Student: The target is a stress-response A/B barrel domain-containing protein from Pseudomonadota.

Target sequence: MIPNAKGADVSSISAAQRLNDELRAVGVERFTASDYKPGVVRHIVLFRYQDTVTAAQRQEITQRFLSLQKSQRNGARYIVSIDEGLQSSGEKADQGLQQGFLVTFRSEGDRNFYVGQPIVADPNFYDANHQAFKDFVGPLLARQGVLVFDYTVDQTASGA

Starting nanobody sequence: QVQLQESGGGLVAAGGSLRLSCAASGNISDILITGWYRQAPGKERELVASIFSFGKTYYADSVKGRFTISRDNAKNTVYLAMASLKPEDTAVYYCAATLFLKYPKKFTDPSAYQYWGQGTQVTVSS

Backbone model:
């Protein structure tokens, strides 16, 4: 029940609570609008599969995830890109996660629409194609076999 | 390509029951939503019930508690069980399905659906 934020004197609420507060403040139509909080949003998804999942099943999962890029809003695709790849770091810091997906959006509204549940419950205001994918892949993941990390890009370091 | 075939319509007395079936064939593994719509003469087609591939169901207020939508995956068939039928339920009932939603089309909007059955008549006599 009580979060442990030792050593920091800050009010700390979860990302889920902050998004619920935003939804209540602006309403679902605004919260999921394509122009709500514009910016580059990265949605990182890492999977570990059950041991019984075959290479053919992993390939089907990969192709179905990538196909979500075809989802459309207002007559156009709204997902900037989906990249995928297998875990290849030798640092032994992967927590057993085996495959990564990076989904990029042009706004927090598009991310909110894509993610949907649990924050957005009305199917008119989330991507039902993505929800169908979640229900397909969920039984194939190991226990604790998913990590999701979202951020809006604050800074970019680049050469040139 | 998906093909939908309705069956189970007919004449029934008020208070009676019917079960409509929508058998799907073709590339059916990718169906996202199946819905039942109805159209009475001179009226617009209206959503009655729908079922998503992920199990969520929706019912129009006019049929809540009387109608039940369900799916038998082994038979690739979606059913509409209709109970406590009223004369105002008289209509042609259509099965509709789509593999994909293109927003802003809502799942309640008939134009969101790619495939339609030919319809089955339900007539409720007093």
């Amino acid at each position: 029940m009580i979060p442990n934020a030792k050593g920091a004197d800050v009010s700390s609420i979860s990302a889920a609570q902050r998004l619920n507060d935003e939804l209540r403040a602006v309403g679902v139509e605004r919260f999921t609008a394509s122009d709500y909080k514009p910016g580059v949003v990265r949605h990182i998804v890492l999977f570990r599969y059950q041991d019984t999942v075959t290479a053919a099943q992993r390939q089907e999962i990969t192709q179905r995830f990538l196909s979500l890029q075809k989802s459309q809003r207002n007559g156009a695709r709204y997902i900037v890109s989906i990249d995928e790849g297998l875990q290849s770091s030798g640092e032994k810091a992967d927590q057993g996660l085996q495959q990564g997906f990076l989904v990029t959006f042009r706004s927090e509204g598009d991310r909110n629409f894509y993610v949907g549940q649990p924050i957005v419950a009305d199917p008119n205001f989330y991507d039902a194609n993505h929800q169908a994918f979640k229900d397909f892949v969920g039984p194939l993941l190991a226990r604790q076999g998913v990590l999701v990390f979202d951020y809006t890009v604050d800074q970019t370091a680049s050469g040139a | 390509q998906v093909q939908l075939q309705e069956s189970g319509g007919g004449l029934v007395a008020a208070g009676g029951s019917l079960r409509l079936s929508c058998a799907a064939s073709g590339n059916i593994s990718d169906i996202l939503i199946t819905g039942w719509y109805r159209q009475a003469p001179g009226k617009e087609r209206e959503l009655v019930a729908s079922i998503f591939s992920f199990g969520k169901t929706y019912y129009a207020d006019s049929v809540k508690g009387r109608f039940t939508i369900s799916r038998d995956n082994a038979k690739n068939t979606v059913y509409l069980a209709m109970a406590s039928l009223k004369p105002e339920d008289t209509a042609v009932y259509y099965c509709a399905a789509t593999l994909f939603l293109k927003y802003p089309k809502k799942f309640t909007d008939p134009s969101a659906y790619q495939y339609w059955g030919q319809g089955t008549q339900v007539t409720v006599s007093s």

Tutor: All structures and binding effects here are computational predictions, with no experimental measurements behind them.

Student: Numbering each chain sequentially, what is the expected outcome of editing the binder's serine 53 to valine, leucine 101 to serine and tyrosine 103 to tryptophan?

Tutor: Probably much weaker binding, so the starting design remains the parent sequence. In its CDR3 loop, Leu101 makes a backbone hydrogen bond to target Asn129, while Tyr103 bonds to the target backbone at Gln72, Asn74, Tyr126 and Ala128. Ser53, in CDR2, only grazes target Ala132. The variant has no reliable pose, so its new contacts are unknown.

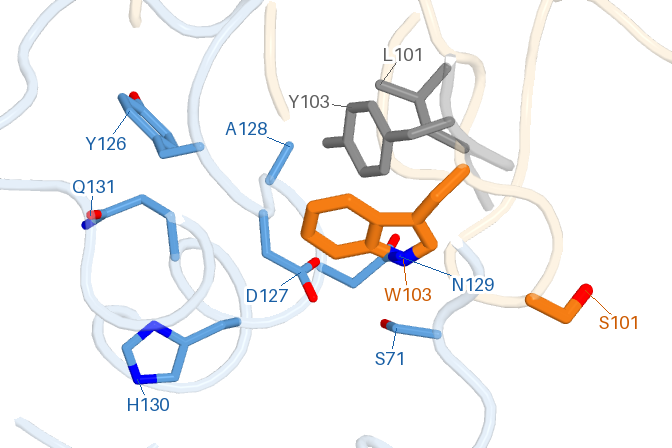
Tyrosine 103 to tryptophan and leucine 101 to serine, overlaid on the parent's pose near target Asp127 and Asn129, with old side chains gray, new ones orange and target residues blue. Only one of the repeated predictions is pictured each time, with dashes for its possible hydrogen bonds; the text goes by what most predictions agree on, which may be fewer bonds.

Student: Briefly, what about serine 53 to tyrosine, lysine 56 to tyrosine and tyrosine 103 to serine?

Tutor: They are expected to diminish binding greatly. Binder Lys56, in CDR2, bonds to the backbone of target Ala121 and rests on Pro123. Binder Tyr103 also lies against target Arg73, Phe113 and Asp127, a surface serine could hardly cover. No convincing complex emerges, though, and I can't single out one edit.

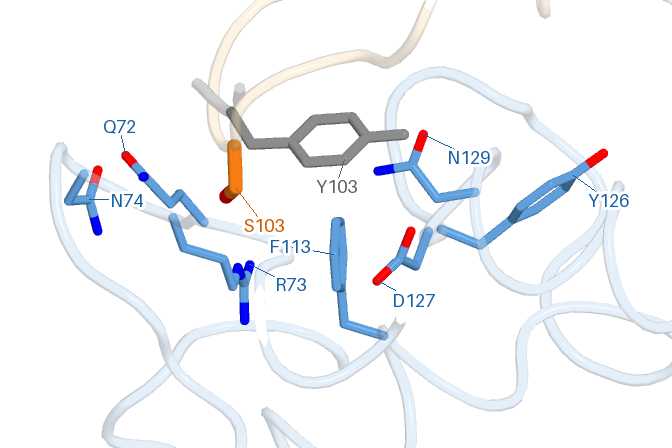
Tyrosine 103 to serine, overlaid on the parent's pose near target Arg73, Phe113 and Asp127.

Student: Is it worth editing phenylalanine 52 to proline, phenylalanine 100 to glutamine and tyrosine 103 to lysine?

Tutor: Probably not; binding is predicted to fall steeply. Binder Phe52 covers target Pro123 and Ala128, and binder Phe100 meets target Lys70, Ser71 and Asn129. Three aromatic rings go at once, and proline may distort CDR2, either of which could explain why the pose becomes uncertain.

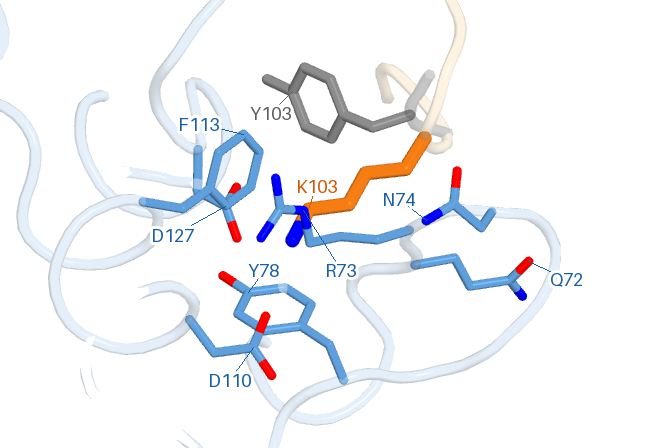
Tyrosine 103 to lysine, overlaid on the parent's pose near target Gln72, Arg73 and Asp127.

Student: How do phenylalanine 52 to leucine, phenylalanine 54 to leucine and tyrosine 103 to valine alter the interaction?

Tutor: The modelled interaction is greatly diminished. Binder Phe54 spreads across the target's helical Ala128, Gln131, Ala132 and Asp135. Leucine stays hydrophobic but lacks a broad, flat face, which may matter at both CDR2 positions. With no dependable pose and three edits together, that remains an inference.

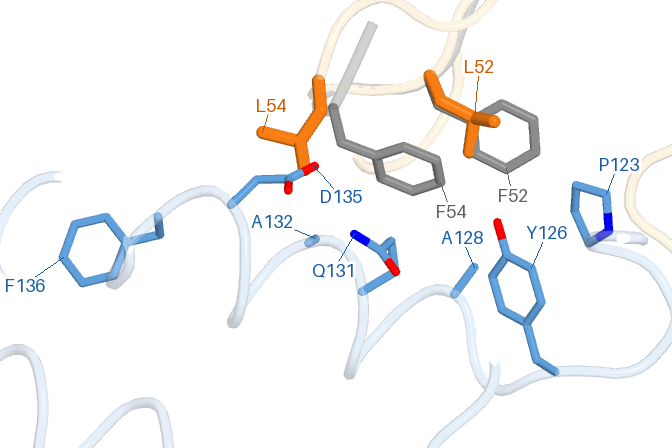
Phenylalanine 52 to leucine and phenylalanine 54 to leucine, overlaid on the parent's pose near target Pro123, Ala128 and Ala132.

Student: Give me a call on serine 53 to arginine, phenylalanine 54 to tyrosine and phenylalanine 100 to proline: keep, cut or indifferent?

Tutor: Cut; predicted binding is far worse, and the binder finds no trustworthy placement. Arginine puts a long, charged chain where serine just reaches target Ala132, and tyrosine adds a hydroxyl to the ring lying on that helix. Proline constrains the CDR3 backbone. Any of these could be disruptive.

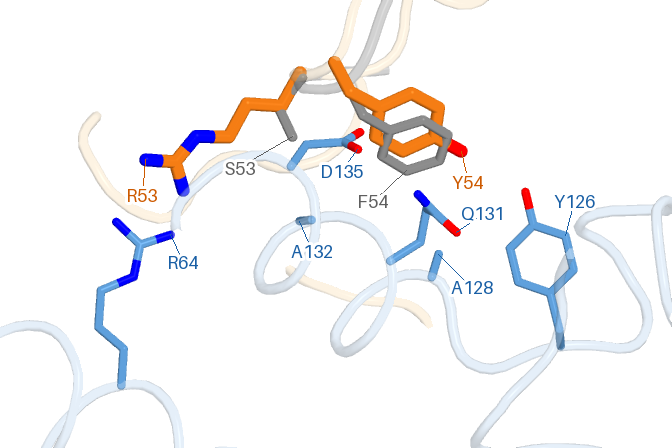
Phenylalanine 54 to tyrosine and serine 53 to arginine, overlaid on the parent's pose near target Gln131, Ala132 and Asp135.

Student: Is binding preserved with phenylalanine 52 to leucine, phenylalanine 100 to serine and lysine 102 to histidine?

Tutor: No, it is predicted to be reduced. Binder Lys102 lies against target Gln72, and histidine has less reach. The binder also gives up the rings facing target Pro123 and Lys70. Lost packing is a plausible cause, but the new pose is too doubtful to confirm it.

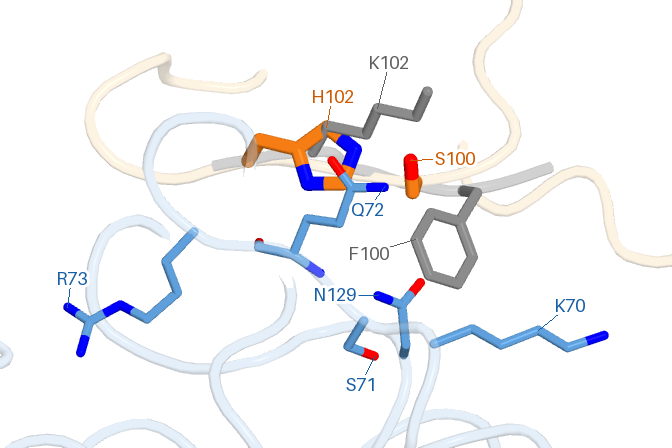
Phenylalanine 100 to serine and lysine 102 to histidine, near target Lys70, Gln72 and Asn129.

Student: What should I expect from lysine 56 to tyrosine, leucine 101 to phenylalanine and threonine 108 to asparagine?

Tutor: Probably improved binding, and this variant becomes the parent sequence. Binder Phe101 keeps the backbone bond to target Asn129 and adds packing against Ser67, Leu68, Lys70 and Asn129. Its larger ring seems to fill space that leucine leaves unused. Binder Tyr56 stays on target Pro123 but loses the Ala121 bond, and binder Asn108 brushes target Asn124, where threonine has no steady contact.

Unedited binder residues shift too. Phe100 now meets target Ala132, while Tyr103 loses its bond to target Asn74, bonds to the Pro123 backbone and rests on Ala128. The new ring at 101 is a tempting explanation, but the gain belongs to all three edits together.

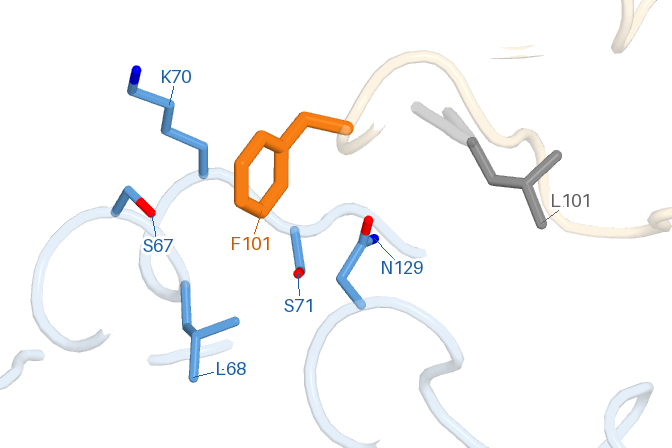
Leucine 101 to phenylalanine, with the old binder overlaid on the new pose, near target Ser67, Leu68, Lys70 and Asn129.

Student: In short, what is the effect of phenylalanine 107 to leucine?

Tutor: It is expected to diminish binding sharply. Binder Phe107, in CDR3, sits on the target's loop residues Pro123 and Asn124, and this edit alone leaves no credible pose. Aromatic faces stack well against proline rings, so I infer that hydrophobicity is not enough here and the ring's size or shape matters.

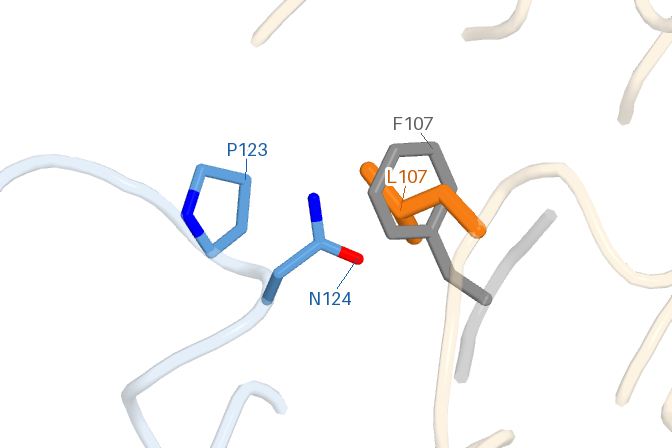
Phenylalanine 107 to leucine, beside target Pro123 and Asn124.

Student: I'm considering phenylalanine 54 to aspartate, phenylalanine 101 to tyrosine and tyrosine 103 to leucine. Worth it?

Tutor: Probably not; a large drop in binding is predicted, with no settled pose. Aspartate replaces the ring on the target helix and could repel target Asp135. The hydroxyl at binder position 101 might also be awkward to bury near target Leu68. Neither idea is tested separately.

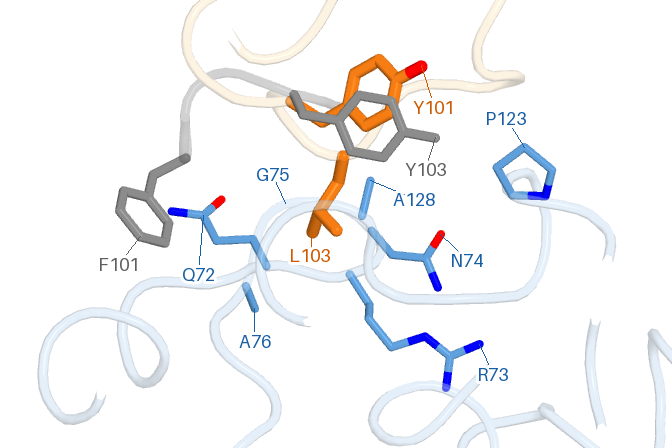
Phenylalanine 101 to tyrosine and tyrosine 103 to leucine, overlaid on the parent's pose near target Gln72, Pro123 and Ala128.

Student: How does phenylalanine 100 to leucine alter the interaction?

Tutor: The computed interaction is enhanced, so Leu100 enters the parent sequence. The old ring presses on target Ala132, whereas leucine makes only light contact with Asn129 and Ala132. Those contacts don't explain the gain. Perhaps a smaller hydrophobic side chain fits more easily beside the binder's Phe101.

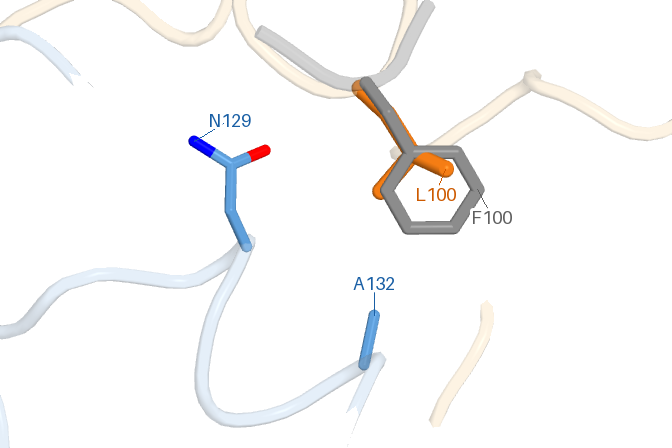
Phenylalanine 100 to leucine, beside target Asn129 and Ala132.

Student: What's your call on leucine 32 to aspartate, tyrosine 103 to valine and lysine 106 to arginine?

Tutor: Cut; predicted binding worsens greatly, and the pose is unresolved. Binder Leu32, in CDR1, covers target Ala128, whose methyl group offers a charged aspartate no partner. Binder Lys106 lies along target Asn124, where arginine keeps the charge but changes the shape. I suspect the aspartate, though it isn't isolated.

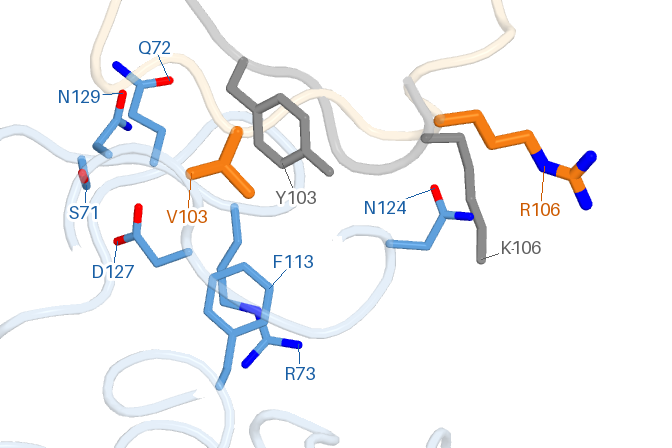
Tyrosine 103 to valine and lysine 106 to arginine, overlaid on the parent's pose near target Gln72, Asn124 and Asp127.

Student: Is binding preserved with aspartate 109 to serine?

Tutor: Yes, it is essentially preserved in the prediction, and the parent sequence stays as it is. Neither side chain at this CDR3 position touches the target consistently, which probably explains why removing the charge matters so little.

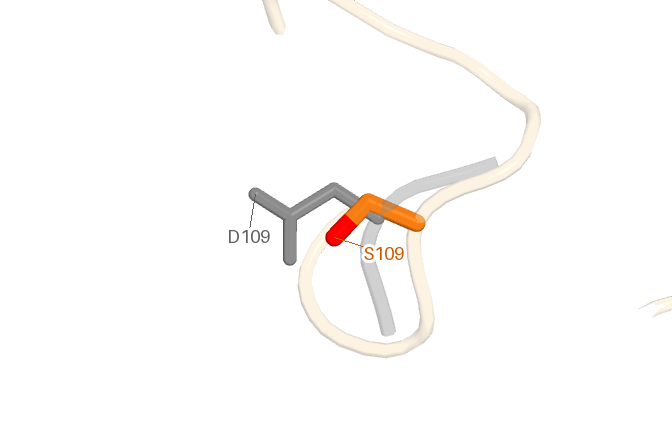
Aspartate 109 to serine, with no target residue close enough to be drawn.

Student: What is the likely outcome of tyrosine 103 to glutamate?

Tutor: Probably unchanged binding, so the edit isn't carried forward. Tyrosine's contacts with target Pro123 and Ala128 give way to a hydrogen bond with Asn129. Glutamate also sits near the like charge of target Asp127, and binder Lys106 loses contact with target Asn124. Gains and losses may cancel. Evidently this parent can do without the ring at 103.

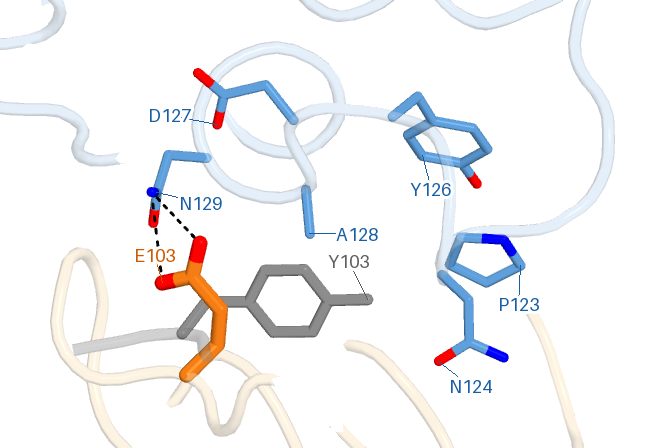
Tyrosine 103 to glutamate, near target Pro123, Asp127 and Asn129.

Student: And the short answer for leucine 32 to valine, tyrosine 56 to leucine and phenylalanine 107 to leucine?

Tutor: They are expected to diminish binding severely, leaving no reliable pose. Valine shortens the side chain facing target Ala128, and two rings on target Pro123 disappear. In the parent, binder Phe107 also makes a backbone bond to target Asn124. Its replacement is already damaging alone, so we learn little about the other two edits.

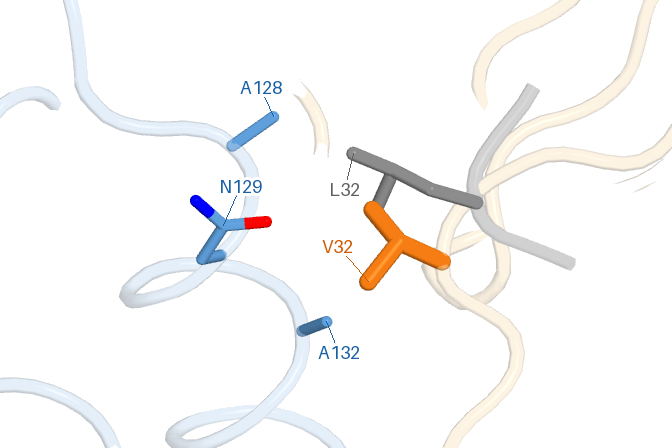
Leucine 32 to valine, near target Ala128, Asn129 and Ala132.

Student: Are tyrosine 103 to valine, proline 104 to arginine and lysine 105 to glycine worth making?

Tutor: Probably, yes. A gain in binding is predicted, and all three join the parent sequence. Binder Val103 has no steady contact, giving up target Pro123 and Ala128. Binder Arg104 grazes target Gln72, where proline has no lasting contact, and binder Gly105 loses lysine's faint touch on target Asn124.

The contacts don't account for the improvement. Removing proline and adding glycine may let CDR3 settle more comfortably. Valine 103 also appears in two much weaker predictions, so its companion edits or the surrounding sequence likely matter.

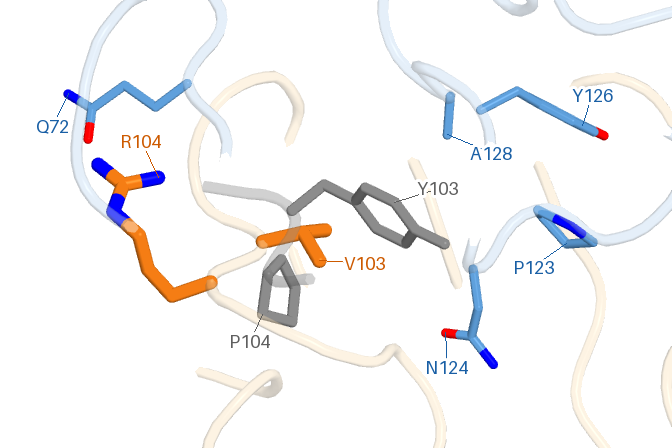
Tyrosine 103 to valine and proline 104 to arginine, near target Gln72, Pro123 and Ala128.

Student: How do serine 53 to methionine, phenylalanine 54 to tyrosine and leucine 100 to asparagine change the interaction?

Tutor: The predicted interaction is greatly diminished, with no convincing pose. Binder Ser53 just reaches target Ala132 and Asp135, so methionine may crowd that helix. Binder Phe54 now covers target Tyr126 as well as the helix, and a hydroxyl may fit poorly. Asparagine makes position 100 polar beside target Ala132. The effects can't be separated.

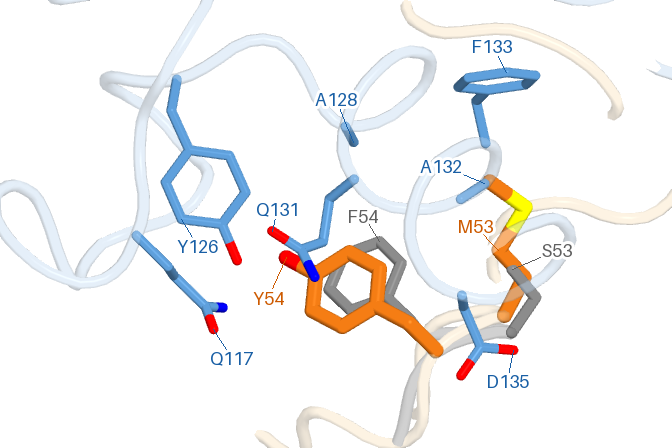
Phenylalanine 54 to tyrosine and serine 53 to methionine, overlaid on the parent's pose near target Tyr126, Ala132 and Asp135.

Student: Which design comes out best, and what does this target want?

Tutor: The best carries Tyr56, Leu100, Phe101, Val103, Arg104, Gly105 and Asn108. It has a confidently modelled interface and is predicted to bind far better than the start.

Final sequence: QVQLQESGGGLVAAGGSLRLSCAASGNISDILITGWYRQAPGKERELVASIFSFGYTYYADSVKGRFTISRDNAKNTVYLAMASLKPEDTAVYYCAATLLFKVRGKFNDPSAYQYWGQGTQVTVSS

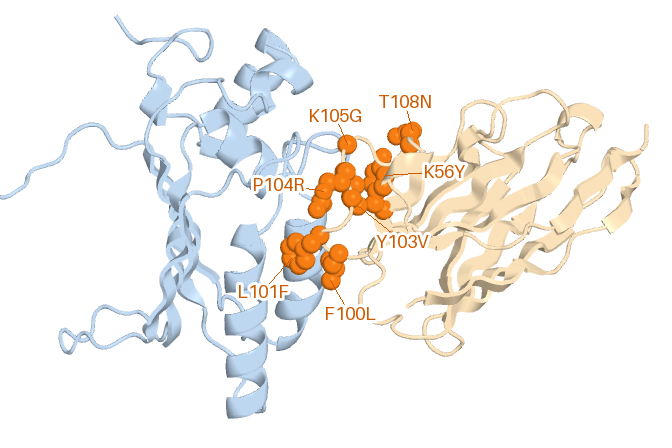
The whole final complex, with the target pale blue, the binder pale orange and side chains that differ from the start as orange spheres.

Tutor: The predictions favor aromatic rings on three patches. Binder Phe52, Tyr56 and Phe107 gather on target Pro123, with Phe107 and Lys106 against target Asn124. Binder Phe54 covers target Tyr126 and the helix from Ala128 to Asp135, with binder Leu32 and Phe52 also on Ala128. Binder Phe101 lies against target Ser67, Leu68, Lys70, Ser71 and Asn129. Backbone bonds from binder Phe101 to target Asn129 and binder Phe107 to target Asn124 complete the interface.

Single edits give the firmest guidance: keep the ring at binder position 107, and prefer leucine to phenylalanine at 100 in this setting. Positions 103 and 109 tolerate change in the later parents. More tentatively, since the evidence comes from combined edits, the predictions favor a flexible stretch at 104 and 105, and argue against enlarging Ser53, replacing Phe52 or Phe54, putting a charge at 32, or making 100 or 101 polar.